Mutations at a nanobody interface with a DUF3795 domain-containing protein

The target is a DUF3795 domain-containing protein: MNKKSPIKPILIAYCGMNCAICFGYLRKKNKCPGCRSRKNISKPNSCYKCKIVVCSKRNTNGYKFCFSCGRHCLRLKQLDKRYRTKYNMSMLENLADIKRLGIKKFVKNEIKRWTCKKCGGTICVHKKYCYSCGK

The starting nanobody, numbered sequentially along its chain: EVQLVESGGGLVQPGGSLRLSCVGSGRGFSDSSVGWYRQAPGQEPEFLARISFNGFADYADSVKGRFTISRDLAKSTVYLQMDYLKPEDTAVYYCNAEDVRRGTNAWGQGTQVTVSS

A model of the two together, with the target as the first chain:
Amino acid sequence: MNKKSPIKPILIAYCGMNCAICFGYLRKKNKCPGCRSRKNISKPNSCYKCKIVVCSKRNTNGYKFCFSCGRHCLRLKQLDKRYRTKYNMSMLENLADIKRLGIKKFVKNEIKRWTCKKCGGTICVHKKYCYSCGK
Amino acid sequence: EVQLVESGGGLVQPGGSLRLSCVGSGRGFSDSSVGWYRQAPGQEPEFLARISFNGFADYADSVKGRFTISRDLAKSTVYLQMDYLKPEDTAVYYCNAEDVRRGTNAWGQGTQVTVSS
């Protein structure tokens, strides 16, 4: 049995990012609280003012995820391209999976994908290794 | 443009097994989500299984436990292993590659699976 994972629905961002595997969330100091948190104090400036987090269309319509918008805005395309090319992770694929499977099944899959097979800790998407054991 | 070719269909007895292959070519195949669907005459297409870009497999309830989807990136191939086949599994089986970045879908030509005594 894996240890209790930090990956929870609230940590899955509007754009499909899994904040629980982000360096900013996993680090010991100045921990980011996740993109859905109203607490801004530990968010990097680029995340605090992210056009998706502050998007009026998403907020006005109550969309839980950007797939409800029906289009891929420039910010979403840019994030997806960066993560696909640098971190082997896709915002657009995550959004498609959430839409098809629902958030609960998606989170179960994310736990399997990002839990270290050696120690049960969480793999960091930005570092490609487990933050608990360094593997 | 992604192009897909299915193979591995055929005639099999009830309880038997088949392994279908979906060979992909073209830019973006390795980045695509790939799914298997089937369609019997006069019916709507039925979703069976999909393997995400992230490597997650998902299955329709009707085939869960009997079908297994897998992907071999080196061979640019997605497989559907079908076990314990039943006559109601008789259909044309199609693979589909979805490139969510471009908003496009590619479909294969289909391969016939017939389960009969």

All structures and binding effects here are predicted by computation, and none has been measured.

Variant 1. The nanobody mutation N54W, in CDR2, gives weaker predicted binding than the starting design, which remains the baseline. N54 hydrogen bonds to target R113. Tryptophan replaces that small amide with a bulky ring, which may fit poorly, but the variant cannot be placed reliably on the target, so its contacts are unknown.

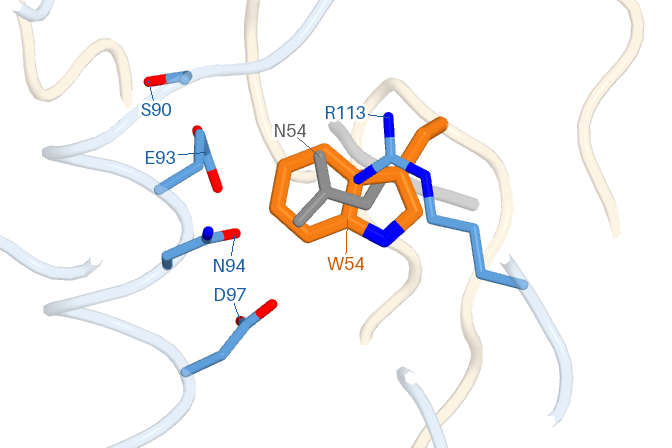
N54W overlaid on the baseline pose, with the old side chain gray, the new one orange, and target S90, E93, N94, D97 and R113 blue. Dashes in these pictures mark polar contacts in a single prediction; the text counts only contacts that most of the models share.

Variant 2. N54T/F56Q is predicted to be harmful. These CDR2 mutations remove both the amide that bonds to target R113 and the ring that rests against target N109 and R113. No dependable pose emerges, and the effects of the two mutations cannot be separated.

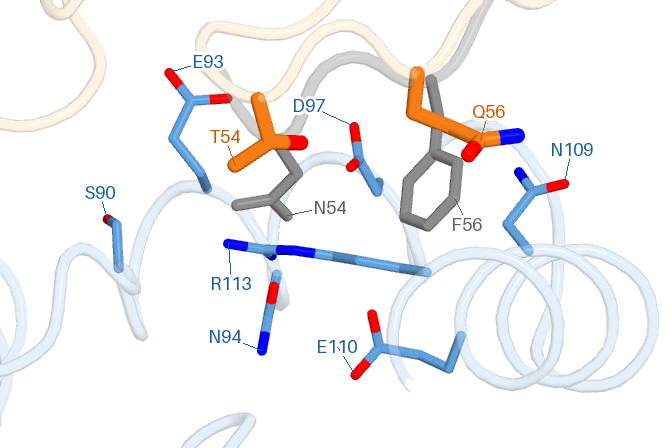
N54T/F56Q overlaid on the baseline pose near target E93, D97, N109 and R113.

Variant 3. With N54E/F56T, the modelled interface deteriorates. Glutamate might seem a natural partner for target R113, but a salt bridge needs suitable geometry, and the packing of the nanobody's F56 ring is given up at the same time. The binding mode is too uncertain to show what goes wrong.

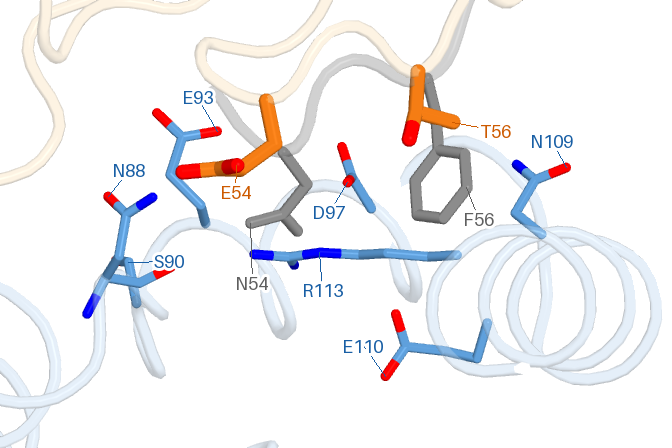
N54E/F56T overlaid on the baseline pose near target N88, N109, E110 and R113.

Variant 4. S33H/F53Y weakens predicted binding. In the baseline, S33 of CDR1 only grazes target E93, while F53 of CDR2 lies against target M89, S90 and E93. Both replacements are larger, so crowding is possible, although there is no trustworthy structure to confirm it.

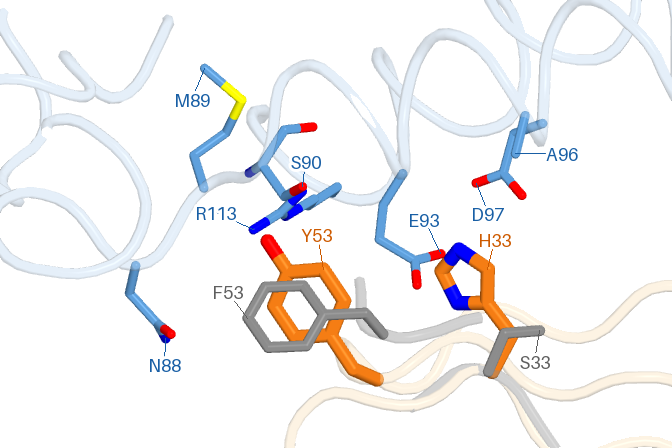
S33H/F53Y overlaid on the baseline pose near target M89, S90, E93 and A96.

Variant 5. R50T is predicted to be harmless but brings no gain, and the baseline stands. R50 in CDR2 leans on target R100, bringing positive charges together, whereas threonine keeps no consistent contact. Lost packing and relieved repulsion may roughly cancel.

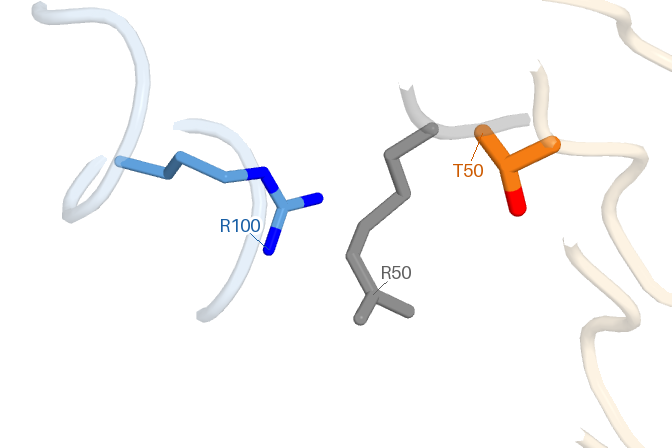
R50T beside target R100.

Variant 6. With S52R/F56V, the modelled interface improves, and this variant becomes the baseline. S52 in CDR2 scarcely reaches target E93, D97 and R100. The longer arginine lies along target E93, forms salt bridges with E93 and D97, and hydrogen bonds to N94. V56 still meets target R113 but gives up N109. There are possible electrostatic costs, since nanobody R52 sits near target R113 and nanobody D58 is now near target D97. Pairing arginine with the acidic patch plausibly outweighs them, though neither mutation is tested alone.

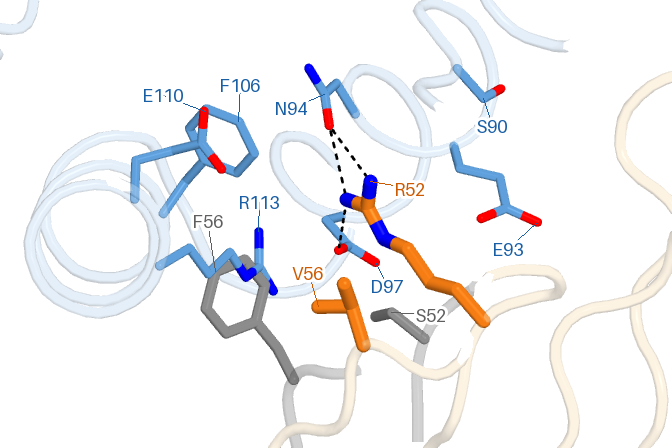
S52R/F56V with target E93, N94, D97 and R113.

Variant 7. R50E/F53Q leaves predicted binding about the same and is not kept. Position 50 trades its proximity to target R100 for a salt bridge with target R71, while Q53 loses the contacts that F53 makes with target R84 and E93. The nanobody also binds in a different pose, so the new bridge says little about what suits the baseline arrangement.

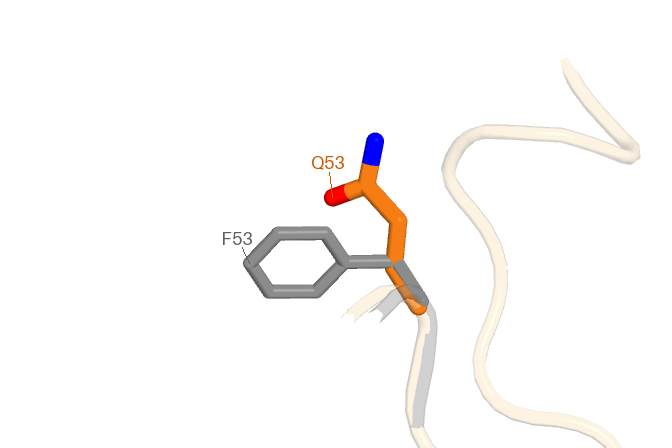
F53Q with the earlier nanobody overlaid on the new pose, and no target residue near enough to be drawn.

Variant 8. Predicted binding is much weaker with N54K/D58G. In the current baseline, N54 hydrogen bonds to the backbone of target N88, and D58, also in CDR2, forms a salt bridge with target R113. The variant has no reliable pose. Adding a positive charge and removing a negative one near a target arginine could be costly, as could the flexibility of glycine.

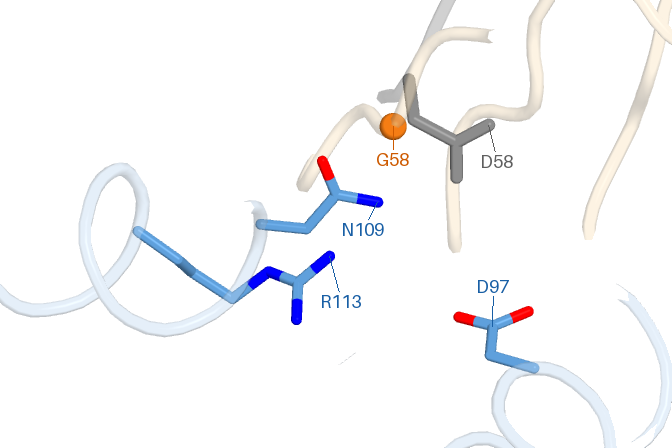
D58G with target D97, N109 and R113.

Variant 9. S33I makes predicted binding much stronger and joins the baseline. Where serine hardly meets target E93, isoleucine packs against it, a reminder that glutamate has a nonpolar stem as well as a charged tip. Contacts also appear elsewhere: nanobody R50 forms a salt bridge with target D97, and nanobody D31 and F53 make backbone hydrogen bonds to target R84 and E93, respectively. The gain belongs to this single mutation, which probably fills a gap and helps seat the neighbouring loops.

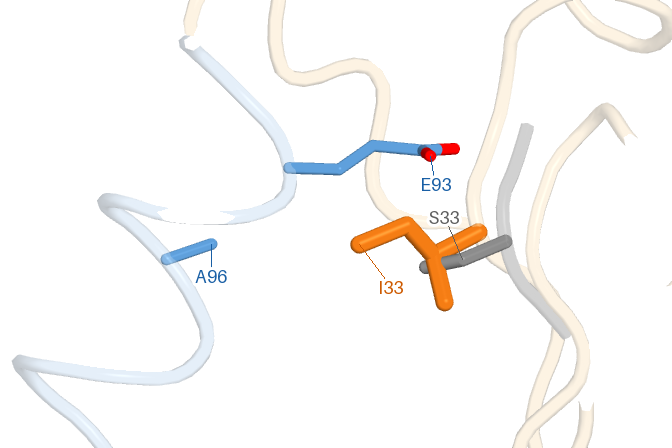
S33I with target E93 and A96.

Variant 10. I33H is predicted to be very harmful. The isoleucine that rests on target E93 is gone, and the complex can no longer be modelled with confidence. Since histidine is also larger than serine, size alone seems insufficient here. A branched aliphatic group appears to fit better than a flat, polar ring.

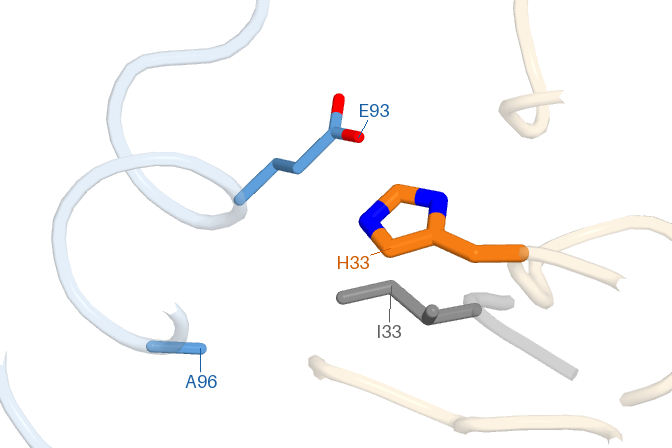
I33H with target E93 and A96.

Variant 11. With R50G/D58E, the modelled interface deteriorates sharply. Glycine loses the arginine's salt bridge to target D97 and its packing against target R100. E58 retains the aspartate's bridge to target R100, adds one to R113 and hydrogen bonds to N109, while staying near the like charge of D97. These additions apparently fail to offset the loss at position 50, although this pair cannot assign blame.

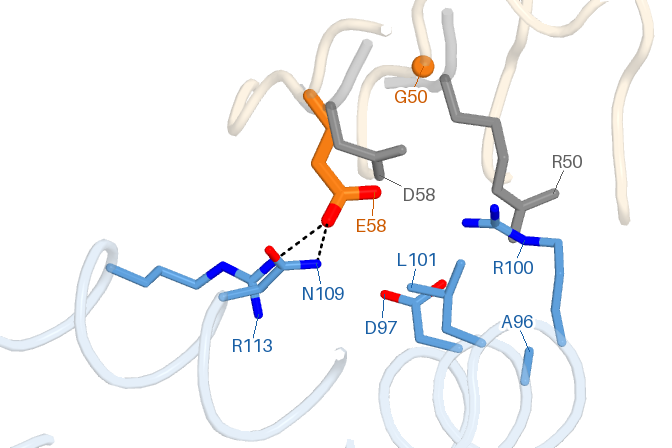
R50G/D58E with target D97, R100, N109 and R113.

Variant 12. R50I on its own gives much weaker predicted binding. Isoleucine only brushes target D97 and R100 and cannot form a salt bridge, and nanobody D58 also loses its bridge to target R100. Compare variant 5, where replacing R50 makes little difference. There the arginine has no bridge to target D97, which suggests that its value depends on how the rest of the interface positions it.

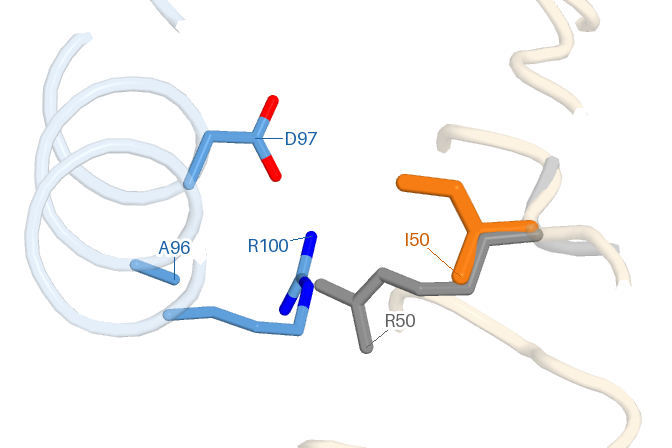
R50I with target A96, D97 and R100.

Variant 13. I33N/R52K is predicted to be strongly harmful. N33 exchanges packing against target E93 for a hydrogen bond. K52 still lies along target E93 and pairs with D97, but lacks arginine's bridge to E93 and bond to N94. Nanobody V100, in CDR3, gains contact with target E93, yet the nanobody's R50 and D58 salt bridges and its F53 backbone hydrogen bond disappear. Lysine's amine probably cannot organize the network as a broad guanidinium group does, though the loss of isoleucine may matter as much.

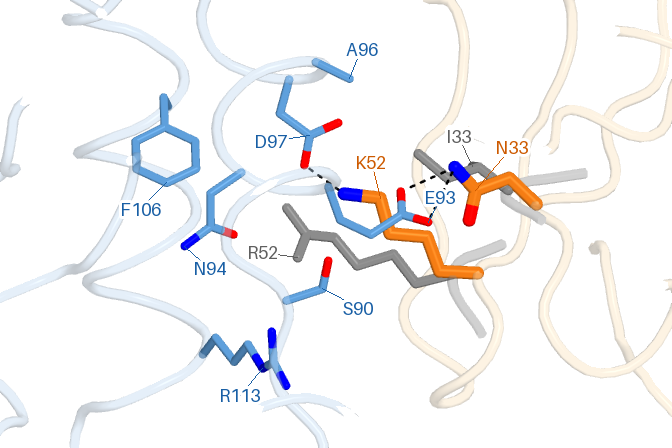
I33N/R52K with target E93, N94, A96 and D97.

Variant 14. F53W/R101Y greatly weakens predicted binding. F53 now nestles among target R84, N88, M89, S90 and E93, and R101 in CDR3 lies against target L92 and the like-charged R84. Tryptophan may be too large, or tyrosine a poor substitute for the flexible arginine. Without a credible pose, the contacts cannot decide.

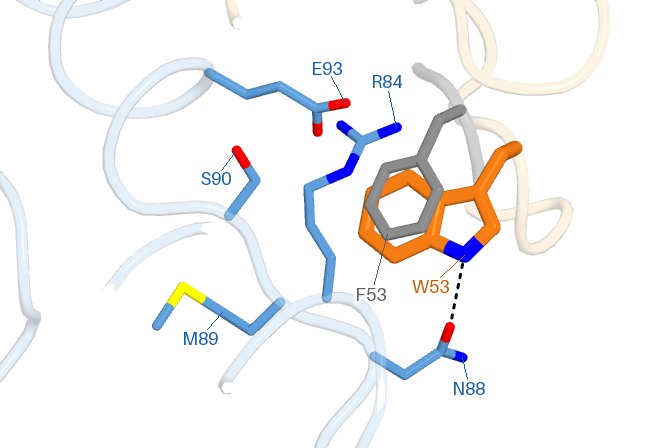
F53W with target R84, N88, M89, S90 and E93.

Variant 15. Under V56G/R101N, the modelled interface deteriorates severely. Both mutations shorten side chains that touch the target, V56 at target R113 and R101 at target R84 and L92. Lost packing is a reasonable guess, but the variant's placement is unresolved.

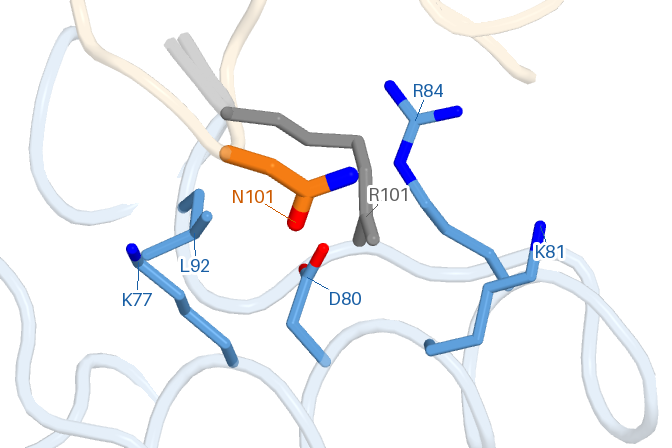
R101N with target K77, D80, K81, R84 and L92.

Variant 16. F53T/V56F is predicted to be helpful and is carried forward. Threonine gives up much of the ring's packing, but keeps the contact and backbone hydrogen bond with target E93 and adds a side-chain hydrogen bond to it. The restored F56 lies against target W114 as well as R113. Nanobody N54 now packs against target N88, and nanobody R101 gains a hydrogen bond to target S90 and a salt bridge with E93, while the backbone bond from nanobody D31 to target R84 is lost. A smaller residue at 53 may let the loops settle closer, but either mutation could account for the gain.

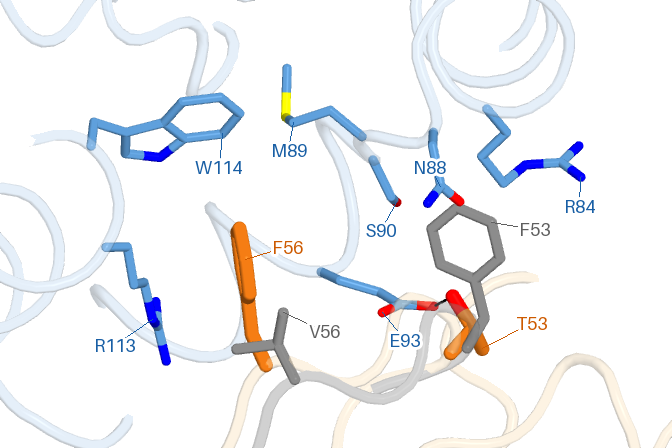
F53T/V56F with target N88, S90, E93, R113 and W114.

The best design overall is variant 16, with much stronger predicted binding than the start and a confidently modelled interface. It carries S33I/S52R/F53T, with position 56 back to its original phenylalanine.

Its sequence is: EVQLVESGGGLVQPGGSLRLSCVGSGRGFSDSIVGWYRQAPGQEPEFLARIRTNGFADYADSVKGRFTISRDLAKSTVYLQMDYLKPEDTAVYYCNAEDVRRGTNAWGQGTQVTVSS

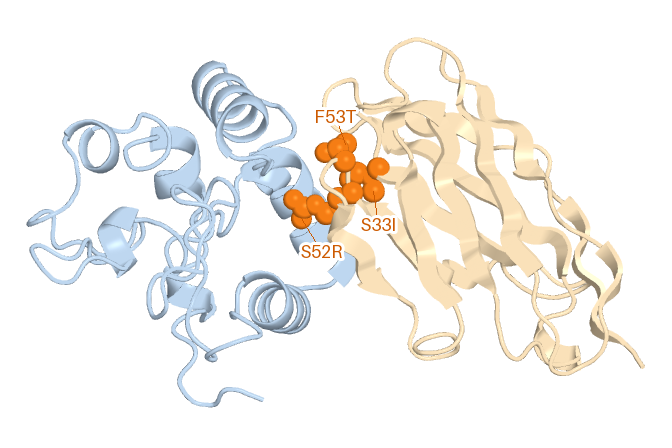
The whole final complex, with the target pale blue, the nanobody pale orange, and the side chains changed by S33I/S52R/F53T as orange spheres.

The predictions favor a binder centred on target E93 and D97. On the nanobody, this means an arginine at 52 that pairs with both acids and bonds to target N94, an arginine at 50 that reaches target D97, and a branched nonpolar residue at 33 against target E93. Single mutations support I33 and, once it bridges to the target, R50. The case for R52 rests on paired mutations and its contacts.

Around this centre, the favored design combines a small hydrogen-bonding residue at 53 with an aromatic ring at 56 against target R113 and W114. It keeps N54 beside target N88, D58 paired with target R100, V100 on target L92, and R101 bridging to target D80 and E93. The predictions argue against polar residues at 33, tryptophan at 54, and removing R50 from an established salt bridge. Larger rings at 53, glycine at 56 or 58, and replacements for R52 or R101 also fare poorly, though only in combinations. Because target R84, R100 and R113 flank the acidic patch, positive charge is expected to help only where it can reach an acidic partner.